The most distinctive feature of this site is a phenylalanine exposed on a helix, with an aspartate right beside it and arginines scattered around. A binder here has to cover a greasy ring, answer one negative charge and live among many positive ones. The target is the bacterial regulatory protein RecX, known for modulating the recombinase RecA. The structures and the changes in binding described here are all predictions; none has been measured.

Target sequence (RecX): MAREDELHRAKNYAFDLLVCRDYTARQMTRKLASKGFSIEAINTTIDALKRMGYIRDERYARNWVSSRLRNNPRGRSLLKAELLRRGIDKSTVDRVLDEIDESTEYQAALKAARAQVRKHYSKLNKVVARRRLYGFLTRRGFELELVKKVIDEVLEEEEE

Starting binder, a 64-residue minibinder: DDDDDDDDLDDDDDDDDGDDDDPLTIKEYIKKMRKEFLNGSSASPSSAEIFRRVLRRYRRRRRR

Here is the predicted structure of the unmutated complex.
């Protein structure tokens, strides 16, 4: 009775949380632990959620990356840090990030760089603009080789 | 610094649910899914996908 009642309460609480937003397995584990559920109830609940497909860290990571690239583009290093902070293991994070189409990432960085130059750097000489773009794109988490290519293209457009 | 919470995780570009626009139908479906989960019903991959689609629609309405 008490053990079955605890499991029922843990499952119900987990479901309440999922109605409001998505969780990673680690995030849900932490929520259940903070409520005082036993390790046995937590593990059983997490296993049930995974079996039902209600929690799947790889799906969570793909949705996170897709949303970021669509709405507020970030480079691979920042996306990796964000996903690791959310409790997704490194192998899963690396697999998901390896799925990003290089042309998609390039176009996102190029779009961000063009907008930045147009709004803030249009009157700067190229040496200063290059330095400013490096800082801007690296803070967004883009890889150095990608940043170099994007800056070269953007500043070449401004020469015409 | 992680001030960009789950607000940007909406990956549904098309809200094509004309048959299921009734909010009471969505809540009733959520209640059904909760009962199935609590009772230990077996799951299929399609059940998990339906679950996520229903919840995305429900959460979108609550955000408004």
């Amino acid at each position: 009775m008490a053990r079955e009642d605890e499991l029922h309460r843990a499952k119900n609480y987990a479901f309440d949380l999922l109605v409001c937003r998505d969780y990673t397995a680690r995030q849900m584990t932490r929520k259940l632990a903070s409520k005082g559920f036993s390790i046995e109830a937590i593990n059983t609940t997490i296993d049930a959620l995974k079996r039902m497909g209600y929690i799947r860290d790889e799906r969570y990571a793909r949705n996170w990356v897709s949303s970021r690239l669509r709405n507020n583009p970030r480079g691979r290093s920042l996306l990796k840090a964000e996903l690791l902070r959310r409790g997704i293991d490194k192998s899963t994070v690396d697999r998901v990030l390896d799925e990003i189409d290089e042309s998609t990432e390039y176009q996102a960085a190029l779009k961000a760089a063009r907008a930045q130059v147009r709004k803030h750097y249009s009157k700067l000489n190229k040496v200063v603009a290059r330095r400013r773009l490096y800082g801007f794109l690296t803070r967004r988490g883009f890889e150095l080789e990608l940043v170099k290519k994007v800056i070269d293209e953007v500043l070449e457009e401004e020469e015409e | 610094d992680d001030d960009d919470d789950d607000d940007d995780l909406d990956d549904d570009d098309d809200d094509d649910d004309g048959d299921d626009d009734d909010p009471l139908t969505i809540k009733e479906y959520i209640k059904k899914m909760r009962k199935e989960f609590l009772n230990g019903s077996s799951a299929s991959p399609s059940s998990a996908e339906i679950f996520r689609r229903v919840l995305r629609r429900y959460r979108r309405r609550r955000r408004r």

The aromatic residue is target Phe15, its acidic neighbor is Asp16, and Lys11, Asn12, Val19 and Tyr54 lie close by. The binder has an acidic, flexible N-terminal tail followed by two helices. Helix 1 lays Phe37 and Leu38 over the greasy patch and points Arg34 at Asp16. Helix 2 adds Phe51, Leu55, Tyr58 and Arg59. In what follows, mutated positions are always the binder's. The starting binder is the first template, and a design replaces it only when its computed binding is better.

The first design is D13P/F37R/E49V. Phe37 sits in the middle of helix 1 against target Lys11, Phe15, Ala48, Leu49 and Tyr54, while Asp13 in the tail and Glu49 on helix 2 have no steady contact. Computed binding goes down sharply, and the template stays. The model no longer places the binder reliably, so there are no new contacts to read. A likely reason is that Arg37 puts a positive charge where an aromatic ring had filled a greasy patch beside Lys11, though the three mutations are not separated.

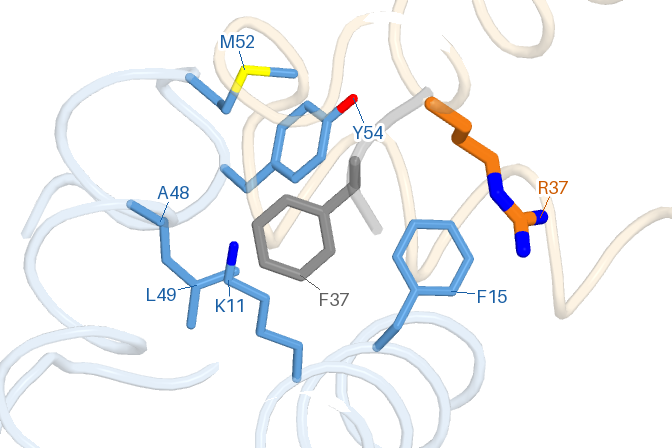
F37R, with the old phenylalanine in gray, the new arginine in orange and target residues Lys11, Phe15, Ala48, Leu49, Met52 and Tyr54 in blue. The close-ups each come from a single predicted structure, whose polar contacts are dashed; the text follows the consensus of the predictions, so the two can differ.

Next comes R34K/A43P. Arg34, on helix 1, hydrogen-bonds to target Asn12, lies along Phe15 and forms a salt bridge with Asp16; Ala43, in the loop between the helices, touches Met52. Computed binding is essentially unchanged, so the template stays. Lys34 keeps all the partners of Arg34, and Pro43 still rests against Met52. The result probably reflects the positive charge that both side chains carry at position 34.

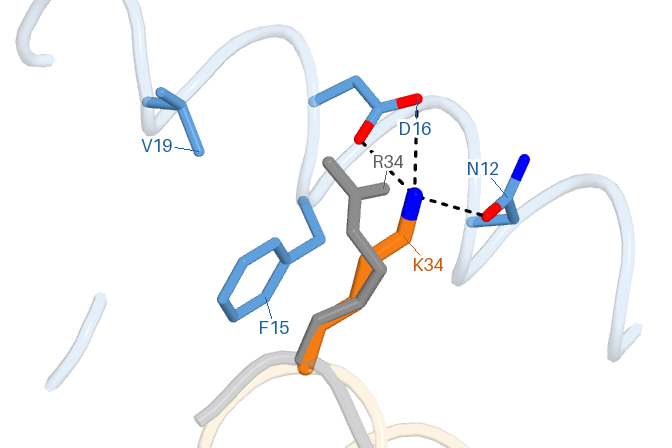
R34K, shown with target residues Asn12, Phe15, Asp16 and Val19.

D7A/E36R changes a tail residue and a helix 1 residue, neither in steady contact with the target. Computed binding holds level, and the template is kept. The new side chains find no steady partner either, which fits positions that take little part in the interface.

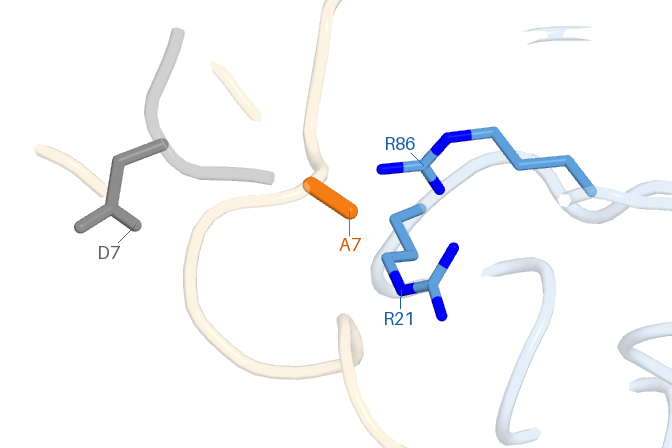
D7A, shown with target residues Arg21 and Arg86.

D10S/R59Y reaches a busier spot. Arg59, on helix 2, hydrogen-bonds to the target backbone at Leu18, Val19 and Arg21, lies against Cys20 and Arg21, and pairs with Asp22. Asp10, in the tail, only grazes Ser67 and Arg70. Computed binding is much the same, and the template does not change. Tyr59 gives up the salt bridge and hydrogen bonds and leans on Val19 instead, while the whole binder shifts. Other contacts change too, including a hydrogen bond from Arg52 to the backbone of Leu18, and may offset the loss.

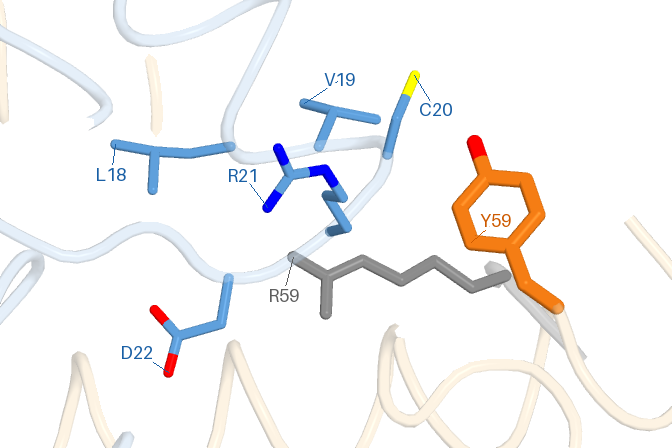
R59Y, shown with target residues Leu18, Val19, Cys20, Arg21 and Asp22.

R34N/S41I returns to the arginine that meets Asn12, Phe15 and Asp16, and also changes loop residue Ser41, which is only lightly in touch with Met52. This is a much poorer predicted binder, and the template stays. Asn34 still hydrogen-bonds to Asn12 and touches Phe15, but its neutral side chain cannot pair with Asp16. That lost charge is the likeliest cause, with Ile41 not excluded.

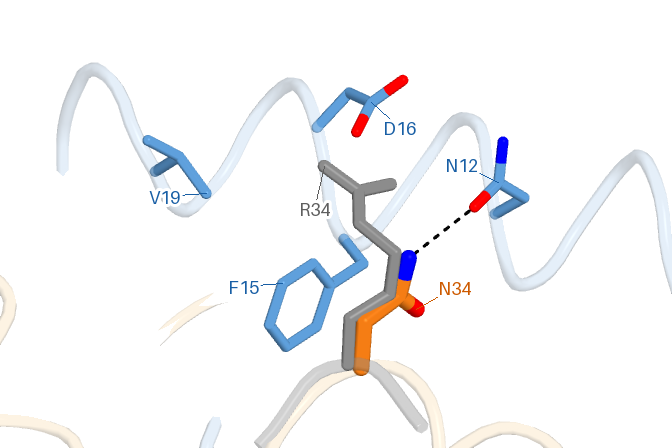
R34N, shown with target residues Asn12, Phe15, Asp16 and Val19.

R34P/R59S removes both of these arginines at once: the one paired with Asp16 on helix 1 and the one paired with Asp22 on helix 2. The combination is expected to hurt badly, so it is not adopted. The binder has no dependable predicted position. Neither proline nor serine carries a charge to answer the target's aspartates, and proline also tends to disrupt a helix; the design cannot say which change matters more.

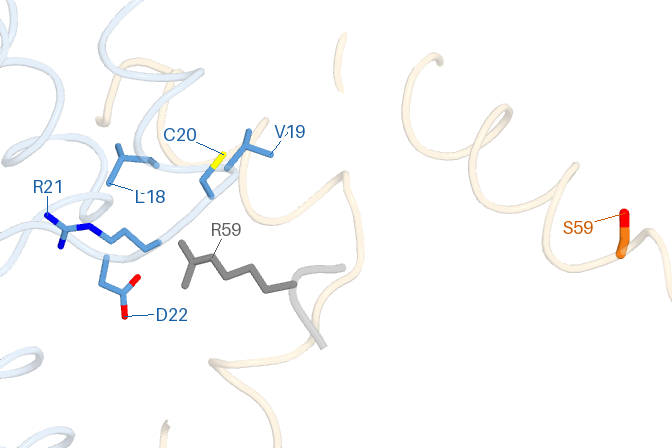
R59S, shown with target residues Leu18, Val19, Cys20, Arg21 and Asp22.

D13E/A48L/F51I works mainly on helix 2. Ala48 touches target Gly53, Phe51 sits against Phe15 and Tyr54, and Asp13 has no steady contact. Computed binding goes down, and the template stays. Leu48 now reaches Leu18, Val19 and Tyr54 in a shifted pose, but Ile51 only brushes Val19. Losing the aromatic contact with Phe15 and Tyr54 is a plausible reason, although the mutations come as a set.

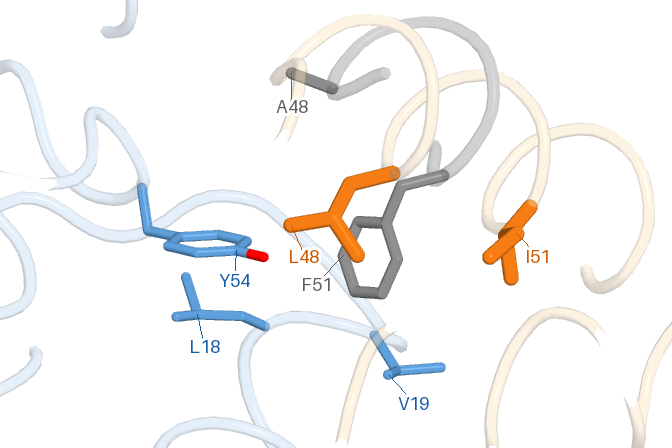
A48L and F51I, shown with target residues Leu18, Val19 and Tyr54.

D8S/L9V is confined to the tail. Asp8 has no steady contact, and Leu9 lightly meets Asn63, Trp64 and Ser67. The prediction barely moves, and the template is retained. Neither Ser8 nor Val9 makes a steady contact, so the light touches of Leu9 appear to count for little.

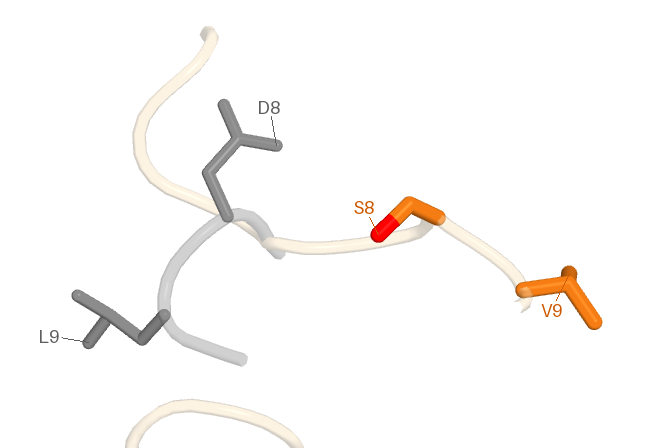
L9V and D8S, with no target residue close enough to be drawn.

D13A/L38K changes Leu38, which helix 1 holds against target His8, Lys11 and Asn12, along with the unengaged Asp13. Computed binding goes down by a wide margin, and the template stands. Lys38 keeps only faint contact with Lys11 and Asn12. Placing a second positive charge beside Lys11, in place of a greasy side chain, is a reasonable explanation.

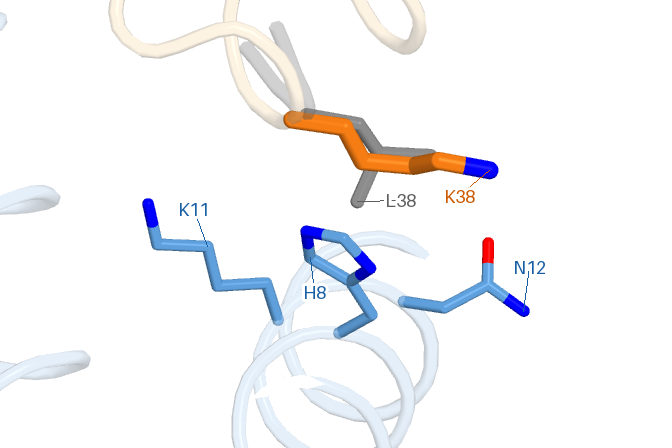
L38K, shown with target residues His8, Lys11 and Asn12.

L9I/D11A/F51L pairs two tail mutations with another change to Phe51, the ring that meets Phe15 and Tyr54. Leu9 touches Asn63, Trp64 and Ser67 lightly, as Asp11 does Arg70. The result is a poorer predicted binder, and the template remains. Leu51 still reaches Phe15 and Tyr54, and the backbone of Ala11 gains a hydrogen bond to Ser67, so the contacts do not explain the drop. Losing the aromatic ring at position 51 may contribute.

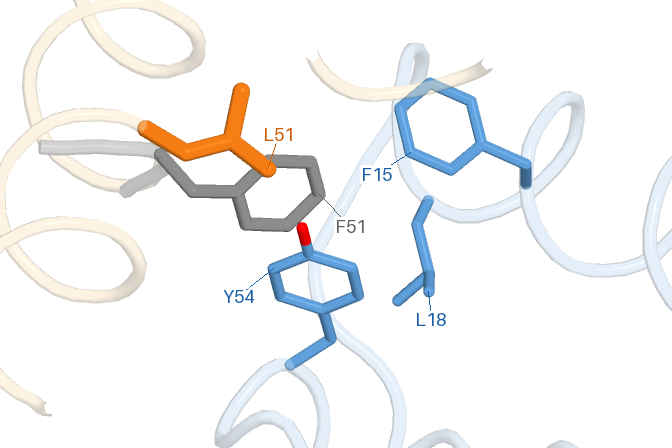
F51L, shown with target residues Phe15, Leu18 and Tyr54.

R34A/E49D again removes the arginine that serves Asn12, Phe15 and Asp16, and shortens Glu49, which has no steady contact. Computed binding falls steeply, and the template is unchanged. The model cannot settle on a placement. Alanine has neither the charge nor the length to replace what Arg34 does, which is the probable reason.

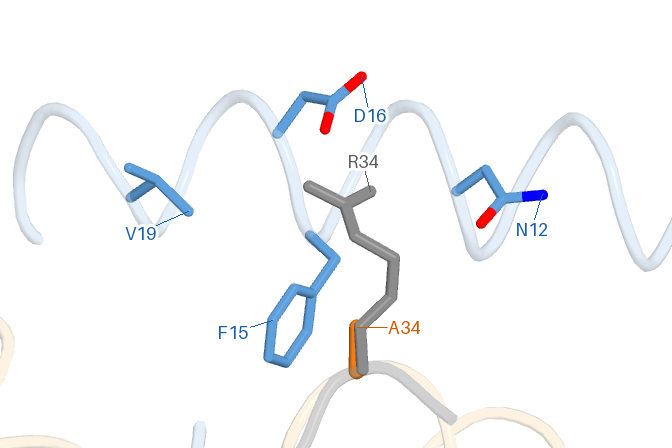
R34A, shown with target residues Asn12, Phe15, Asp16 and Val19.

P45E/A48L acts near the start of helix 2, where Pro45 has no steady contact and Ala48 touches only Gly53. Computed binding goes up, and both mutations carry forward into a new template. Glu45 forms a salt bridge with target Arg56, while Leu48 covers Gly53 and Tyr54. An acid facing an arginine and a larger greasy side chain beside a tyrosine both suit the surface, but their shares of the gain are not separated.

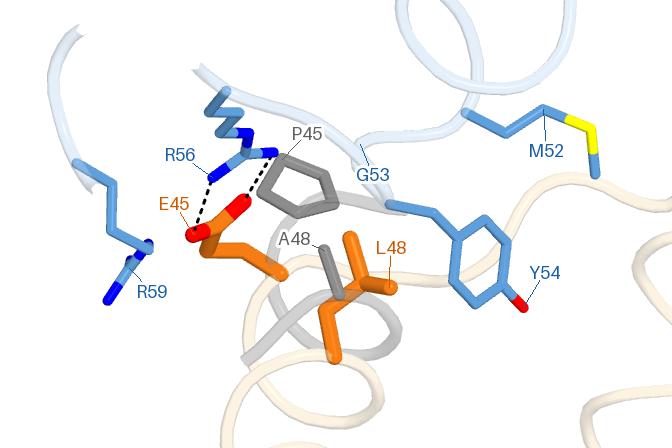
A48L and P45E, shown with target residues Met52, Gly53, Tyr54, Arg56 and Arg59.

R34K/S42E/A43P builds on that template. Arg34 still engages Asn12, Phe15 and Asp16, while loop residues Ser42 and Ala43 have no steady contact. This is a better predicted binder again, and all three mutations join the template. Lys34 keeps the salt bridge with Asp16, Glu42 forms a new one with Arg51, and Pro43 rests against Met52 and Tyr54. Since R34K/A43P made little difference on the starting binder, the acid at 42 is a likely contributor, though the changed background may matter too.

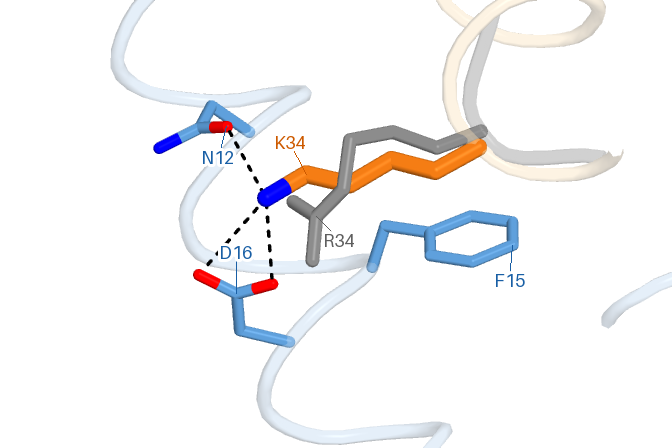
R34K, shown with target residues Asn12, Phe15 and Asp16.

K27E/K32A/M33S stays on helix 1. Lys27 and Lys32 have no steady contact, and Met33 rests on target Tyr54. Computed binding stays where it was, so the template does not change. Ser33 makes only light contact with Phe15 and Tyr54, and neither Glu27 nor Ala32 finds a steady partner. The methionine's contact seems to be a minor one.

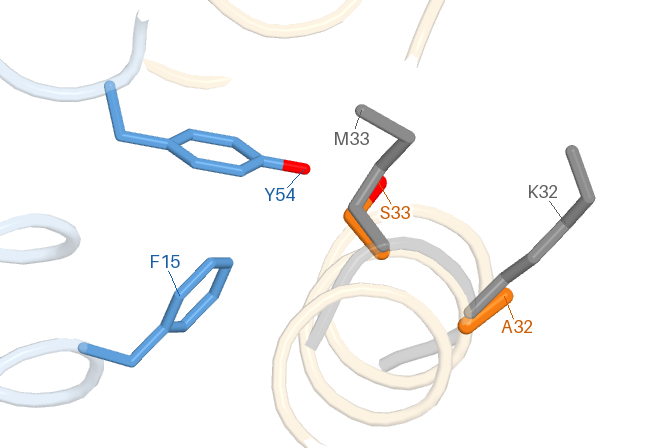
M33S and K32A, shown with target residues Phe15 and Tyr54.

M33S/S41V repeats the serine at 33, again in place of the methionine on Tyr54, and adds a valine at loop position 41, where Ser41 lightly meets Met52. No real change is predicted, and the template is kept. Ser33 once more has only slight contact with Phe15 and Tyr54, and Val41 touches Met52 about as lightly as the serine did. Both positions look tolerant of these swaps.

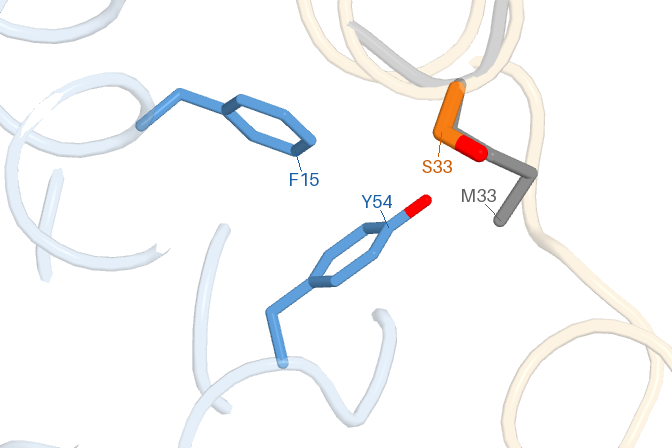
M33S, shown with target residues Phe15 and Tyr54.

K34Y/L38I/P43N changes three contact residues: Lys34, which engages Asn12, Phe15 and Asp16; Leu38, against His8 and Lys11; and Pro43, against Met52 and Tyr54. The set is expected to hurt severely, and the template stays. Tyr34 keeps Asn12 and Phe15 but loses the salt bridge with Asp16. Ile38 retains its neighbors, and Asn43 hydrogen-bonds to Tyr54 and the backbone of Met52. The missing positive charge at 34 is the most likely problem, though not an isolated one.

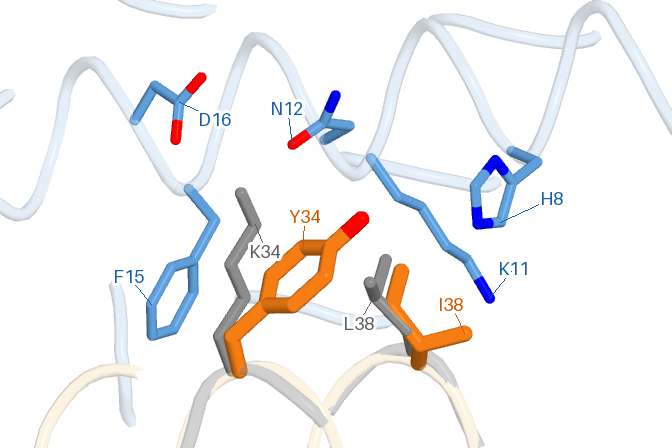
K34Y and L38I, shown with target residues His8, Lys11, Asn12, Phe15 and Asp16.

D3E/D5E/D11A edits the acidic tail. Asp3 and Asp5 lightly meet Lys31 and Arg86, and Asp11 forms a salt bridge with Arg70. Computed binding ends up about even, and the template is not replaced. Glu5 now pairs with Arg86, while neighboring Asp12 takes over Arg70 from the lost Asp11. With so many acids in the tail, one can apparently stand in for another.

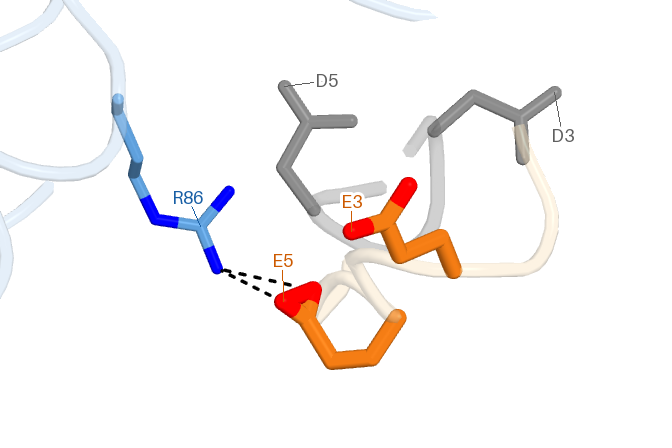
D5E and D3E, shown with target residue Arg86.

The best design overall is therefore the last template, which carries R34K, S42E, A43P, P45E and A48L. Its computed binding is far better than that of the starting binder.

Final binder: DDDDDDDDLDDDDDDDDGDDDDPLTIKEYIKKMKKEFLNGSEPSESSLEIFRRVLRRYRRRRRR

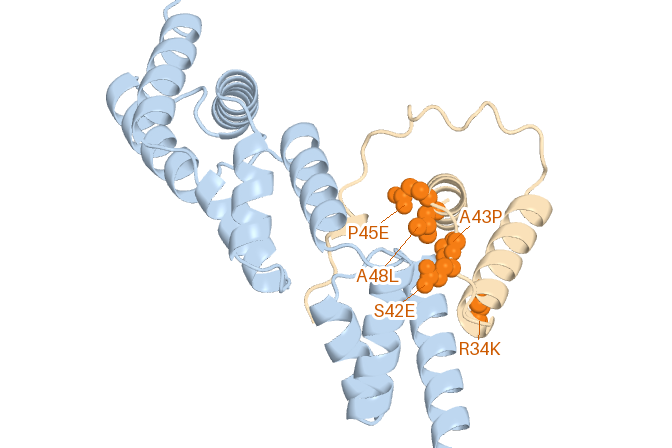
The whole final complex, with the target in pale blue, the binder in pale orange and the side chains that differ from the start as orange spheres.

For this target, the predictions favor a greasy center ringed by well-placed charges. Position 34 gives the most consistent lesson: arginine and lysine both pair with target Asp16, while every design with asparagine, proline, alanine or tyrosine there is much poorer, though each also carries other mutations. Position 37 favors a large aromatic against Phe15, Leu49 and Tyr54, and position 38 a greasy side chain near His8 and Lys11. The evidence against a positive charge at either comes from one combined design each, and isoleucine at 38 remains unresolved. Phenylalanine looks preferable at 51, since both designs that replace it, with isoleucine or leucine, are poorer.

Around that center, the target's arginines call for acids. Glu42 facing Arg51 and Glu45 facing Arg56 both arrive in improved designs, as do Leu48 over Gly53 and Tyr54 and Pro43 beside Met52, but none is tested alone. Arg59 makes many contacts, yet tyrosine is tolerated there in one design, so its charge is not shown to be essential. Position 33 tolerates serine, and the tail seems to need a general supply of negative charge more than any particular aspartate. What the predictions advise against is giving up the positive charge at 34, placing positive charge in the greasy center, or trading away the ring at 51.